User: The target is a Lar family restriction alleviation protein: MEGKRRMNEELKPCPFCGGKAMFFTIVNKSSHSDVGVMFKIKCMKCGTELPKSYECEMYMDQDGGIRTGKDERTKATTDWNRRANNETD

The starting design is a 69-residue minibinder: EYFKDFIPVNKNDHKIPPSTEWGWQSKSGRFRVGFDLSTNTLLVRDRRTRRIAAFDHAKEALRYIRALQ

Co-folded model of the target and the binder:
Amino acid sequence: MEGKRRMNEELKPCPFCGGKAMFFTIVNKSSHSDVGVMFKIKCMKCGTELPKSYECEMYMDQDGGIRTGKDERTKATTDWNRRANNETD
Amino acid sequence: EYFKDFIPVNKNDHKIPPSTEWGWQSKSGRFRVGFDLSTNTLLVRDRRTRRIAAFDHAKEALRYIRALQ
């Protein structure tokens, strides 16, 4: 019944400035029970971002728990972290 | 539908910061509820007091709002 889950992998620091990277929402479309989000990963210090955008679709189940349909957060994190490893290691 | 009595708010501007008011808004305009990608939670923003609370379930978010109205 837990709708919350921990990301398997956290966003690594920005490879250029060491700043904090976050999921940055570009566009959303909301209904009464669903929200679709298009986002990028962006360093909040220097503004560096991946060129690709990603999607996450959230809805609520019968008990009010948070569920996701299409969810590209893990893929985006892997893409960002691969770039960070290549740049700093 | 947990937010049936709420007004859906859409973000169509690529320049809107992550903390913008999007998702659902209460009829009074006092509360804004949004999905936080980073924590996988519902954030309830009380626009009158500027407080923000996070919930794992819609029922808890609605109970919180009801208690303040």
């Amino acid at each position: 019944m837990e709708g919350k889950r921990r990301m398997n992998e956290e966003l690594k620091p920005c490879p250029f400035c060491g700043g904090k990277a976050m999921f940055f929402t570009i566009v959303n479309k909301s209904s009464h029970s669903d929200v679709g989000v298009m986002f990028k990963i962006k360093c909040m210090k220097c503004g560096t971002e991946l060129p690709k955008s990603y999607e996450c679709e959230m809805y609520m189940d019968q008990d009010g728990g948070i569920r996701t349909g299409k969810d590209e957060r893990t893929k985006a994190t892997t893409d960002w972290n691969r770039r960070a490893n290549n740049e700093t290691d | 539908e947990y937010f049936k009595d709420f007004i859906p708010v859409n973000k169509n501007d690529h320049k809107i910061p992550p903390s913008t008011e999007w998702g659902w808004q209460s009829k009074s305009g006092r509360f804004r509820v949004g999905f936080d990608l980073s924590t996988n939670t519902l954030l309830v923003r009380d626009r009158r007091t500027r407080r923000i609370a996070a919930f794992d379930h819609a029922k808890e978010a609605l109970r919180y709002i009801r208690a303040l109205q």

How does it sit on the target?

Expert: All structures and outcomes here are computed, with no experimental confirmation. Binder residues 8 to 11 run alongside target N28 to H32. Binder W22, W24, F35 and L37 cover a hydrophobic surface that includes target V35, V37, F39 and M58, while binder Y2 and A58 meet target M60 and G64.

User: Binder loop residue Y2 touches target M60 and hydrogen-bonds to the Q62 and G64 backbones. What is your best estimate: does Y2N strengthen, weaken or preserve binding?

Expert: Preserves it, by this estimate. Asparagine finds no lasting partner, but binder K15 gains hydrogen bonds to target T25, which may compensate. The starting design remains the current lead.

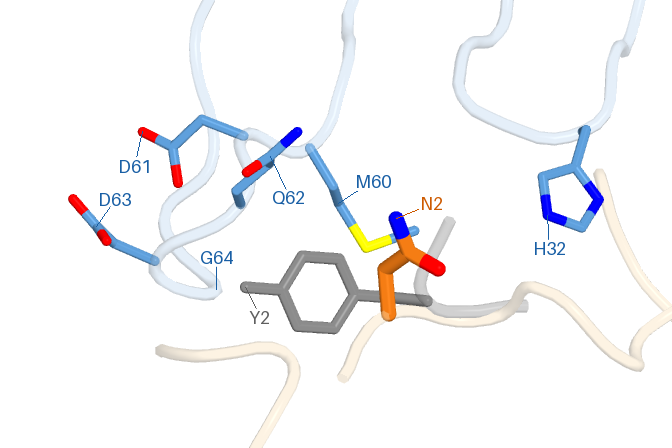
Y2N, with the old side chain gray, the new one orange and target residues, including M60, Q62 and G64, blue. Dashes in these pictures mark polar contacts in a single prediction; the text goes by what most predictions agree on, which may be fewer bonds.

User: Predict how replacing that same tyrosine with threonine, Y2T, affects complex formation.

Expert: It is predicted to leave complex formation about the same, so Y2 stays. Threonine also gives up the tyrosine's contacts, suggesting that they are dispensable or offset by new hydrogen bonds elsewhere.

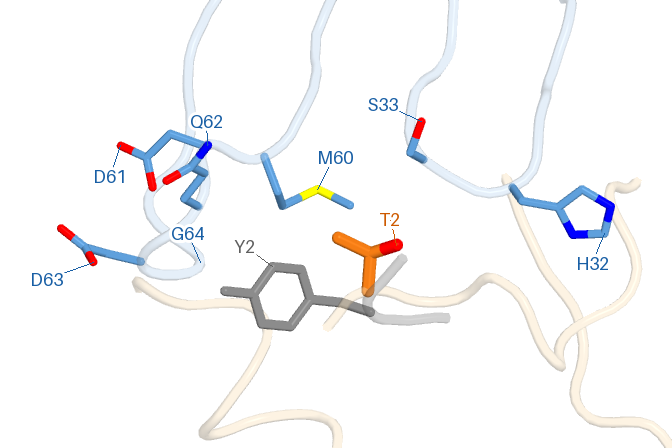
Y2T with target M60, Q62 and G64.

User: Binder E1, at the N-terminus, only grazes target H32. Tell me whether the E1Q mutant gains or loses affinity.

Expert: It gains predicted affinity and becomes the current lead. Glutamine merely brushes target H32 and S33, while binder S19 settles against target F23. Removing a negative charge may help, but the local contacts do not explain the gain.

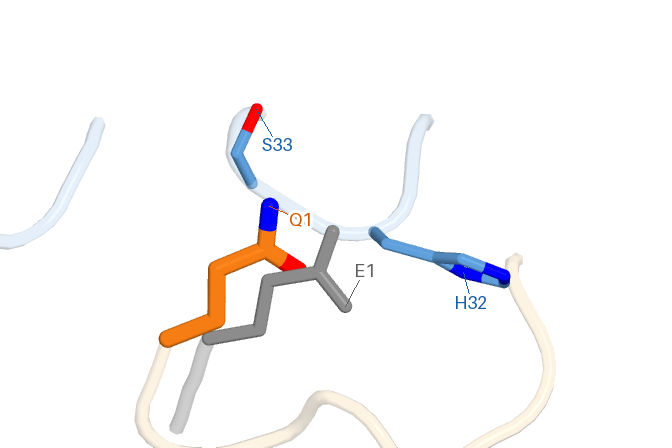
E1Q with target H32 and S33.

User: Binder loop residue S19 now lies against target F23, their backbones hydrogen-bonded. Tighter or looser binding after S19A?

Expert: Looser, as modelled. Alanine loses both interactions. The serine hydroxyl may help hold the loop in a shape that allows backbone pairing.

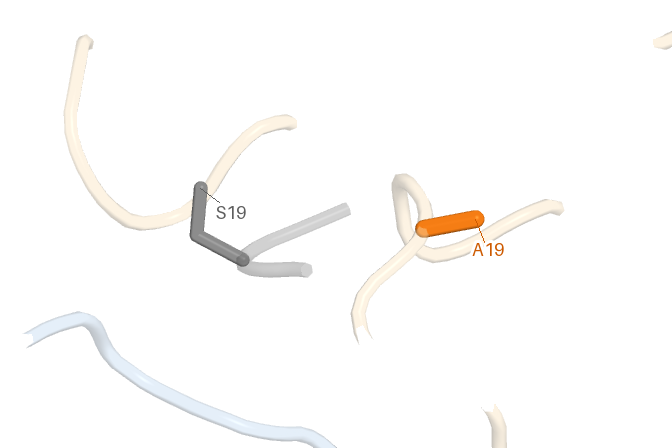
S19A, with the old binder overlaid on the new pose and no target residue near enough to draw.

User: Binder loop residue L37 nestles among target F23, V37, F39, C56 and R73. By your estimate, does L37Q strengthen, weaken or preserve binding?

Expert: Weakens it, by this estimate. Glutamine retains contact with target F23 and the backbone hydrogen bond to R73, but loses the rest. A polar amide probably suits this largely greasy patch poorly.

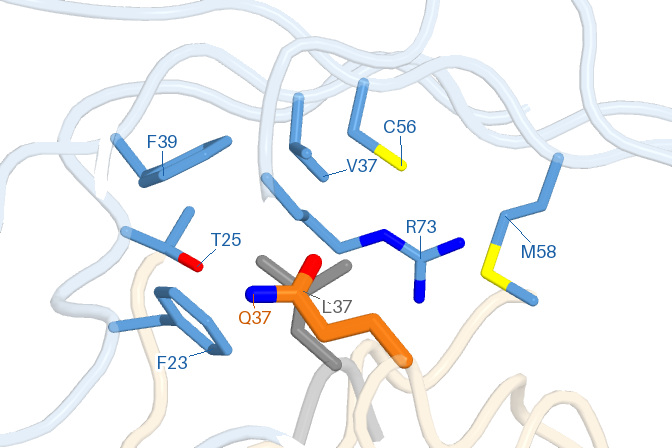
L37Q with target F23, V37, F39, C56 and R73.

User: Binder loop residue P18 touches target M22, F24 and M44, and its backbone hydrogen-bonds to T25. Predict the effect of P18M on complex formation.

Expert: Complex formation is predicted to be disfavoured. Methionine holds none of those contacts. Proline's ring likely sets the loop's shape in a way that a flexible hydrophobic chain cannot.

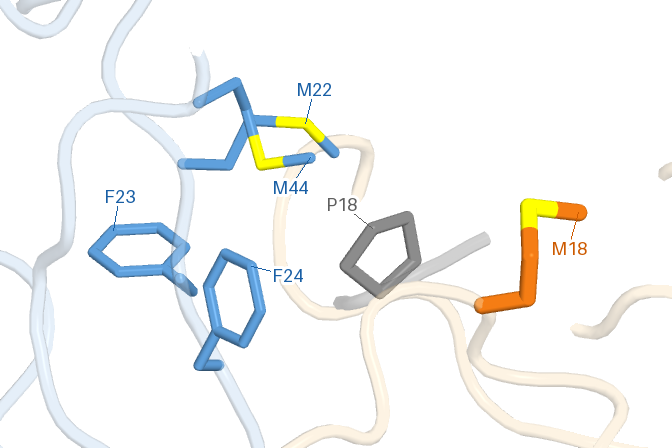
P18M with target M22, F24 and M44.

User: Binder loop residue S38 skims target M22 and F23. Does the S38F mutant gain or lose affinity?

Expert: It loses predicted affinity. Phenylalanine reaches target M7, N8, M22 and F23 and adds a backbone hydrogen bond to M7, yet binder S19, E21 and L42 lose contacts. Accommodating the ring may cost more than it returns.

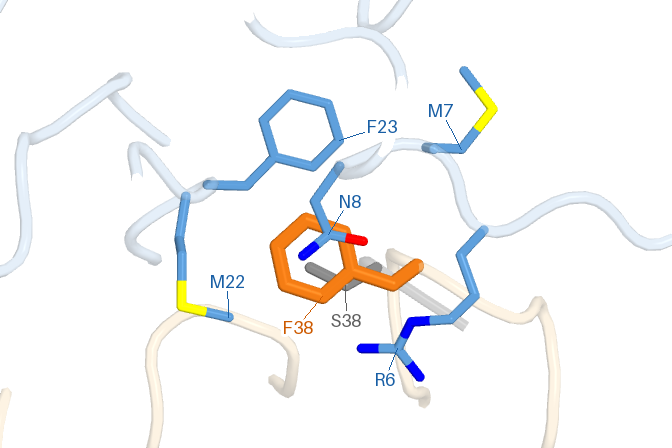
S38F with target M7, N8, M22 and F23.

User: A58, in the binder's helix, rests against target M60 and G64, with a backbone hydrogen bond to G64. Tighter or looser after A58Q?

Expert: Looser, by prediction. Glutamine keeps those contacts, but binder Y2 loses its contact with target D63 and its hydrogen bond to G64. The longer side chain may crowd its neighbours.

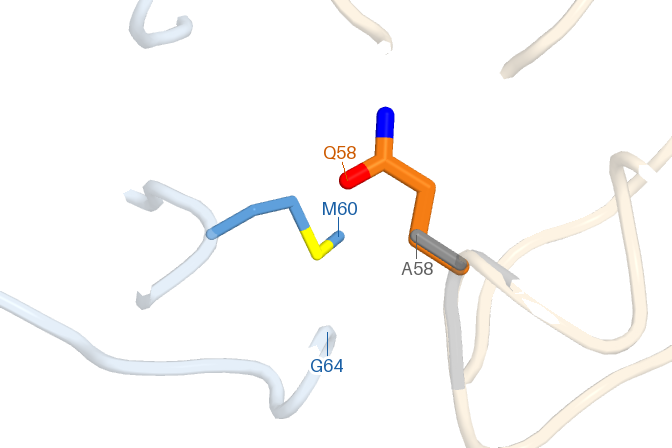
A58Q with target M60 and G64.

User: G23, in the binder's second strand, makes a backbone hydrogen bond to target S30. Would you estimate that G23Y strengthens, weakens or preserves binding?

Expert: Weakens it, by this estimate. Tyrosine keeps that bond and meets target N28, V35, V37 and M58, but binder E21 loses touch with target N28 and V37. The ring seems to displace existing packing.

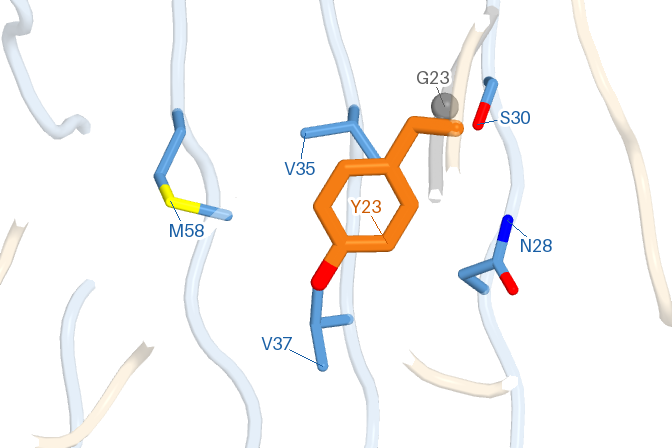
G23Y with target N28, S30, V35, V37 and M58.

User: Binder loop residue D56 has only glancing contact with target G64, G65 and I66. Predict what D56L does to complex formation.

Expert: Complex formation is predicted to be disfavoured. Leucine stays just as peripheral, and binder L42 slips off target M60, among other losses. The contacts at position 56 itself offer no explanation.

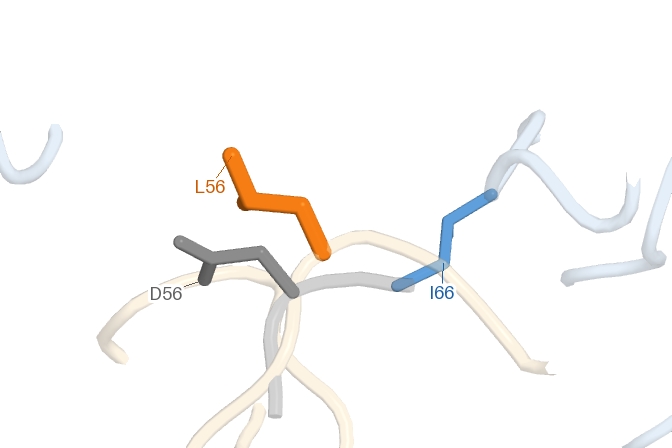
D56L with target I66.

User: Binder Q1 only brushes target H32 and S33. Tell me whether the Q1F mutant gains or loses affinity.

Expert: It is predicted to gain affinity and becomes the current lead. Phenylalanine lies against target M60 and G64 and pairs its backbone with D61, while binder Y2 shifts to target H32. An aromatic ring against methionine plausibly anchors the terminus.

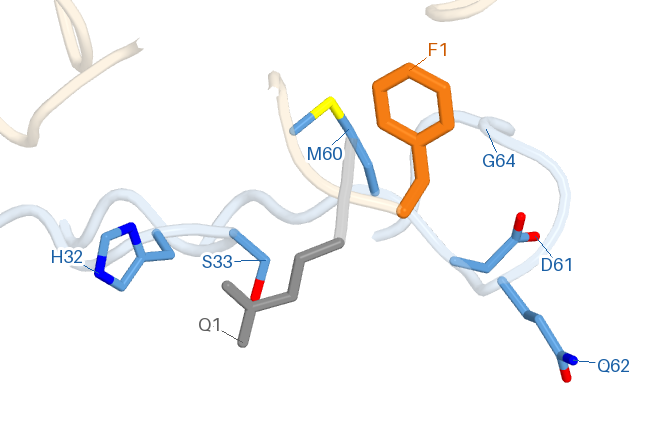
Q1F with target H32, M60, D61 and G64.

User: P8, in the binder's first strand, fits against target S30, S31 and H32. Tighter or looser after P8R?

Expert: Much looser, as modelled. Arginine only grazes target H32, D34 and G36, and binder V9 and N12 lose hydrogen bonds to the target. Compact, rigid proline probably keeps this whole stretch aligned.

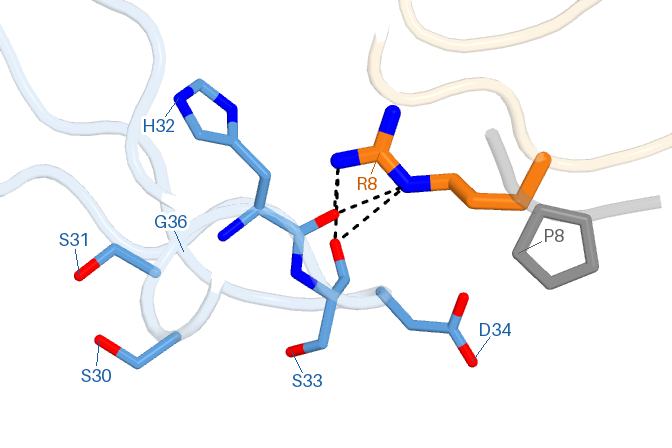
P8R with target S30, S31, H32 and D34.

User: Binder F1 touches target M60 and G64 and pairs with the D61 backbone. Your best estimate for F1Y: does it strengthen, weaken or preserve binding?

Expert: Weakens it, by this estimate. Tyrosine keeps only the contact with target G64. Its added hydroxyl may be hard to accommodate where the plain ring meets target M60.

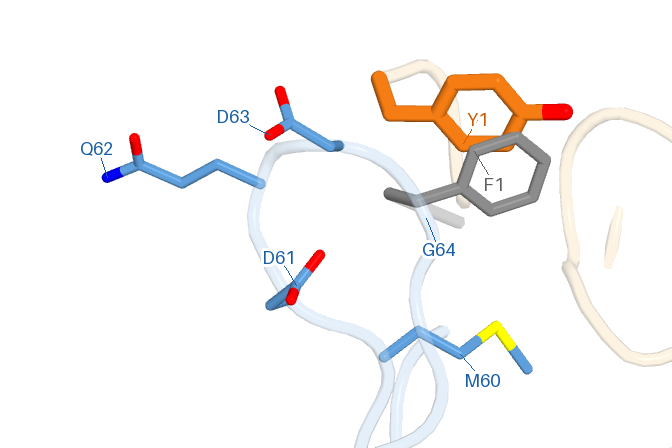
F1Y with target M60, D61 and G64.

User: E21, in the binder's second strand, hydrogen-bonds to target T25 and touches T25, N28 and V37. Predict the outcome of E21A on complex formation.

Expert: Complex formation is predicted to be strongly favoured, making this the current lead. Alanine lets go of target T25 but still meets N28 and V37, and binder N10 gains a hydrogen bond to the target S30 backbone. Partly burying a charge beside a valine probably costs more than glutamate's hydrogen bond repays.

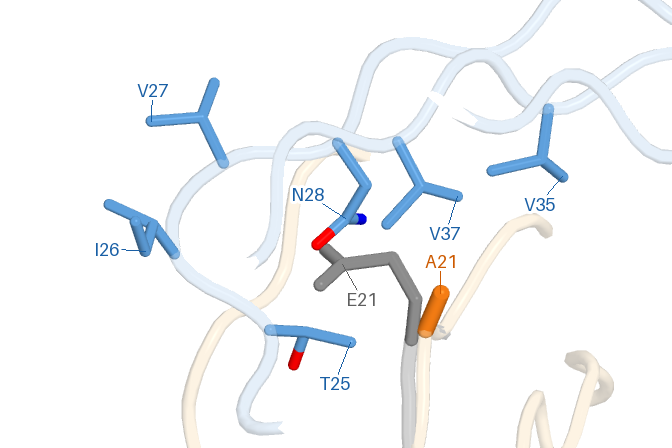
E21A with target T25, N28 and V37.

User: Binder A58 still sits against target M60 and G64. Does the A58Y mutant gain or lose affinity?

Expert: It loses a great deal of predicted affinity. Tyrosine preserves the local contacts, but binder F1 loses its backbone bond to target D61, and binder W24 parts from target H32 and S33. As with glutamine, bulk here seems to disturb the surrounding interface.

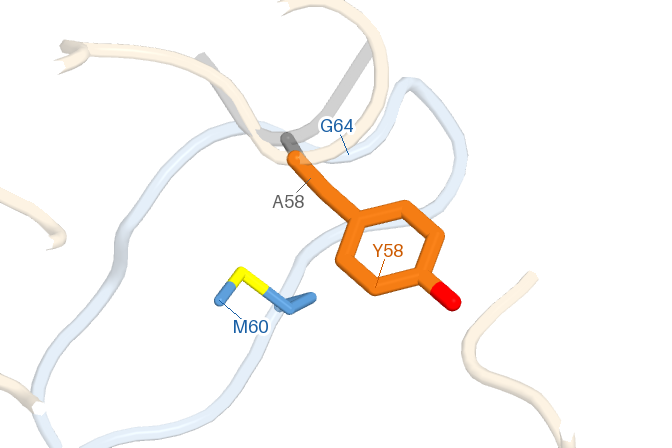
A58Y with target M60 and G64.

User: Binder A21 touches target N28 and V37. Tighter or looser after A21T?

Expert: Neither, really, in the prediction, so A21 stays. Threonine contacts target V35 and V37, suggesting that this site accepts a small, uncharged side chain even with a hydroxyl.

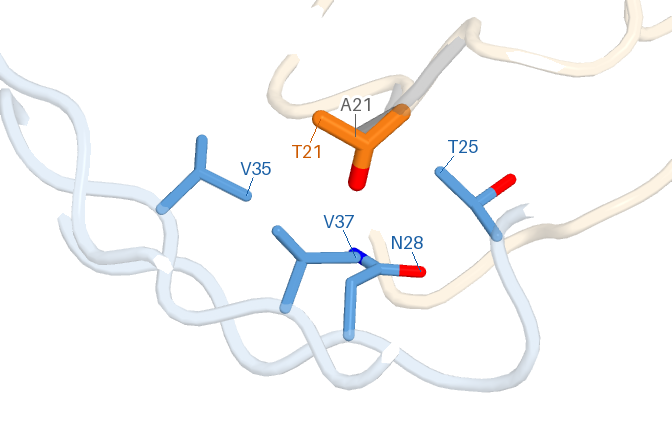
A21T with target N28, V35 and V37.

User: Binder F1 rests on target M60 and G64, with backbone hydrogen bonds to S33 and D61. Do you estimate that F1H strengthens, weakens or preserves binding?

Expert: Weakens it, by this estimate. Histidine only skims target H32, and binder Y2 returns to target Q62 and D63. Like tyrosine, this more polar ring seems a poorer partner for target M60.

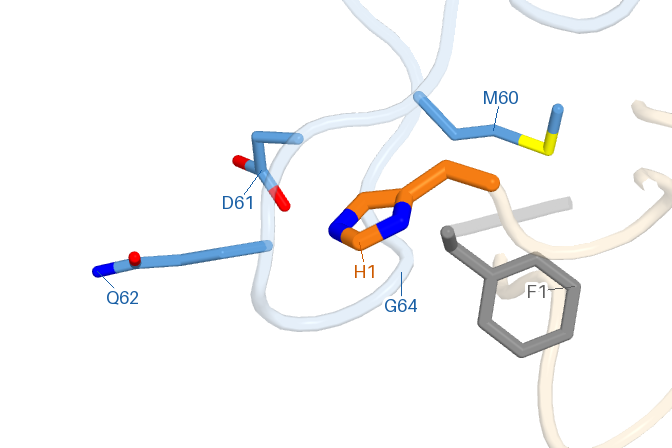
F1H with target M60, D61, Q62 and G64.

User: Which design comes out best overall?

Expert: The one carrying E1F, by way of E1Q, together with E21A. It is predicted to bind far better than the start: FYFKDFIPVNKNDHKIPPSTAWGWQSKSGRFRVGFDLSTNTLLVRDRRTRRIAAFDHAKEALRYIRALQ

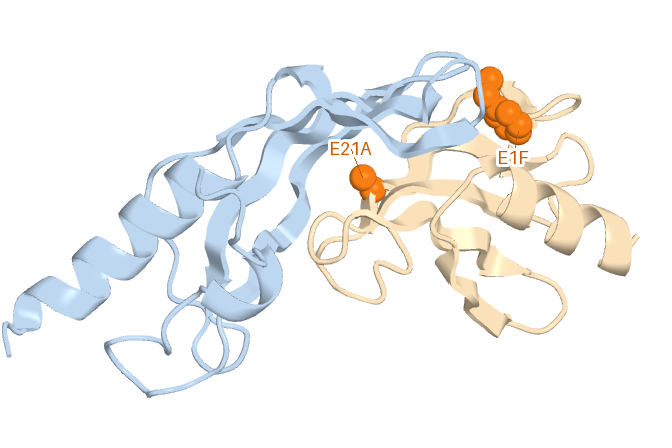
The final complex, with the target pale blue, the binder pale orange and the changed side chains, F1 and A21, as orange spheres.

User: What does this target want from a binder?

Expert: The predictions favour hydrophobic side chains on its nonpolar patches: phenylalanine at binder position 1 against target M60, and leucine at 37 against target V37 and F39. Binder W24, F35 and L42 also cover this surface, though no mutant tests them. Small residues are favoured where room appears limited: alanine or threonine at 21, glycine at 23 and alanine at 58. Binder P8, P18 and S19 are worth keeping, probably because they position the backbone for hydrogen bonding, whereas position 2 tolerates smaller polar residues, at least in the starting design.

The predictions disfavour glutamate at 21, more polar replacements at 1 or 37, and hydrophobic additions at the edge such as S38F and D56L. Above all, they argue against arginine at 8 and a bulky ring at 58, both of which cost contacts beyond the mutated site.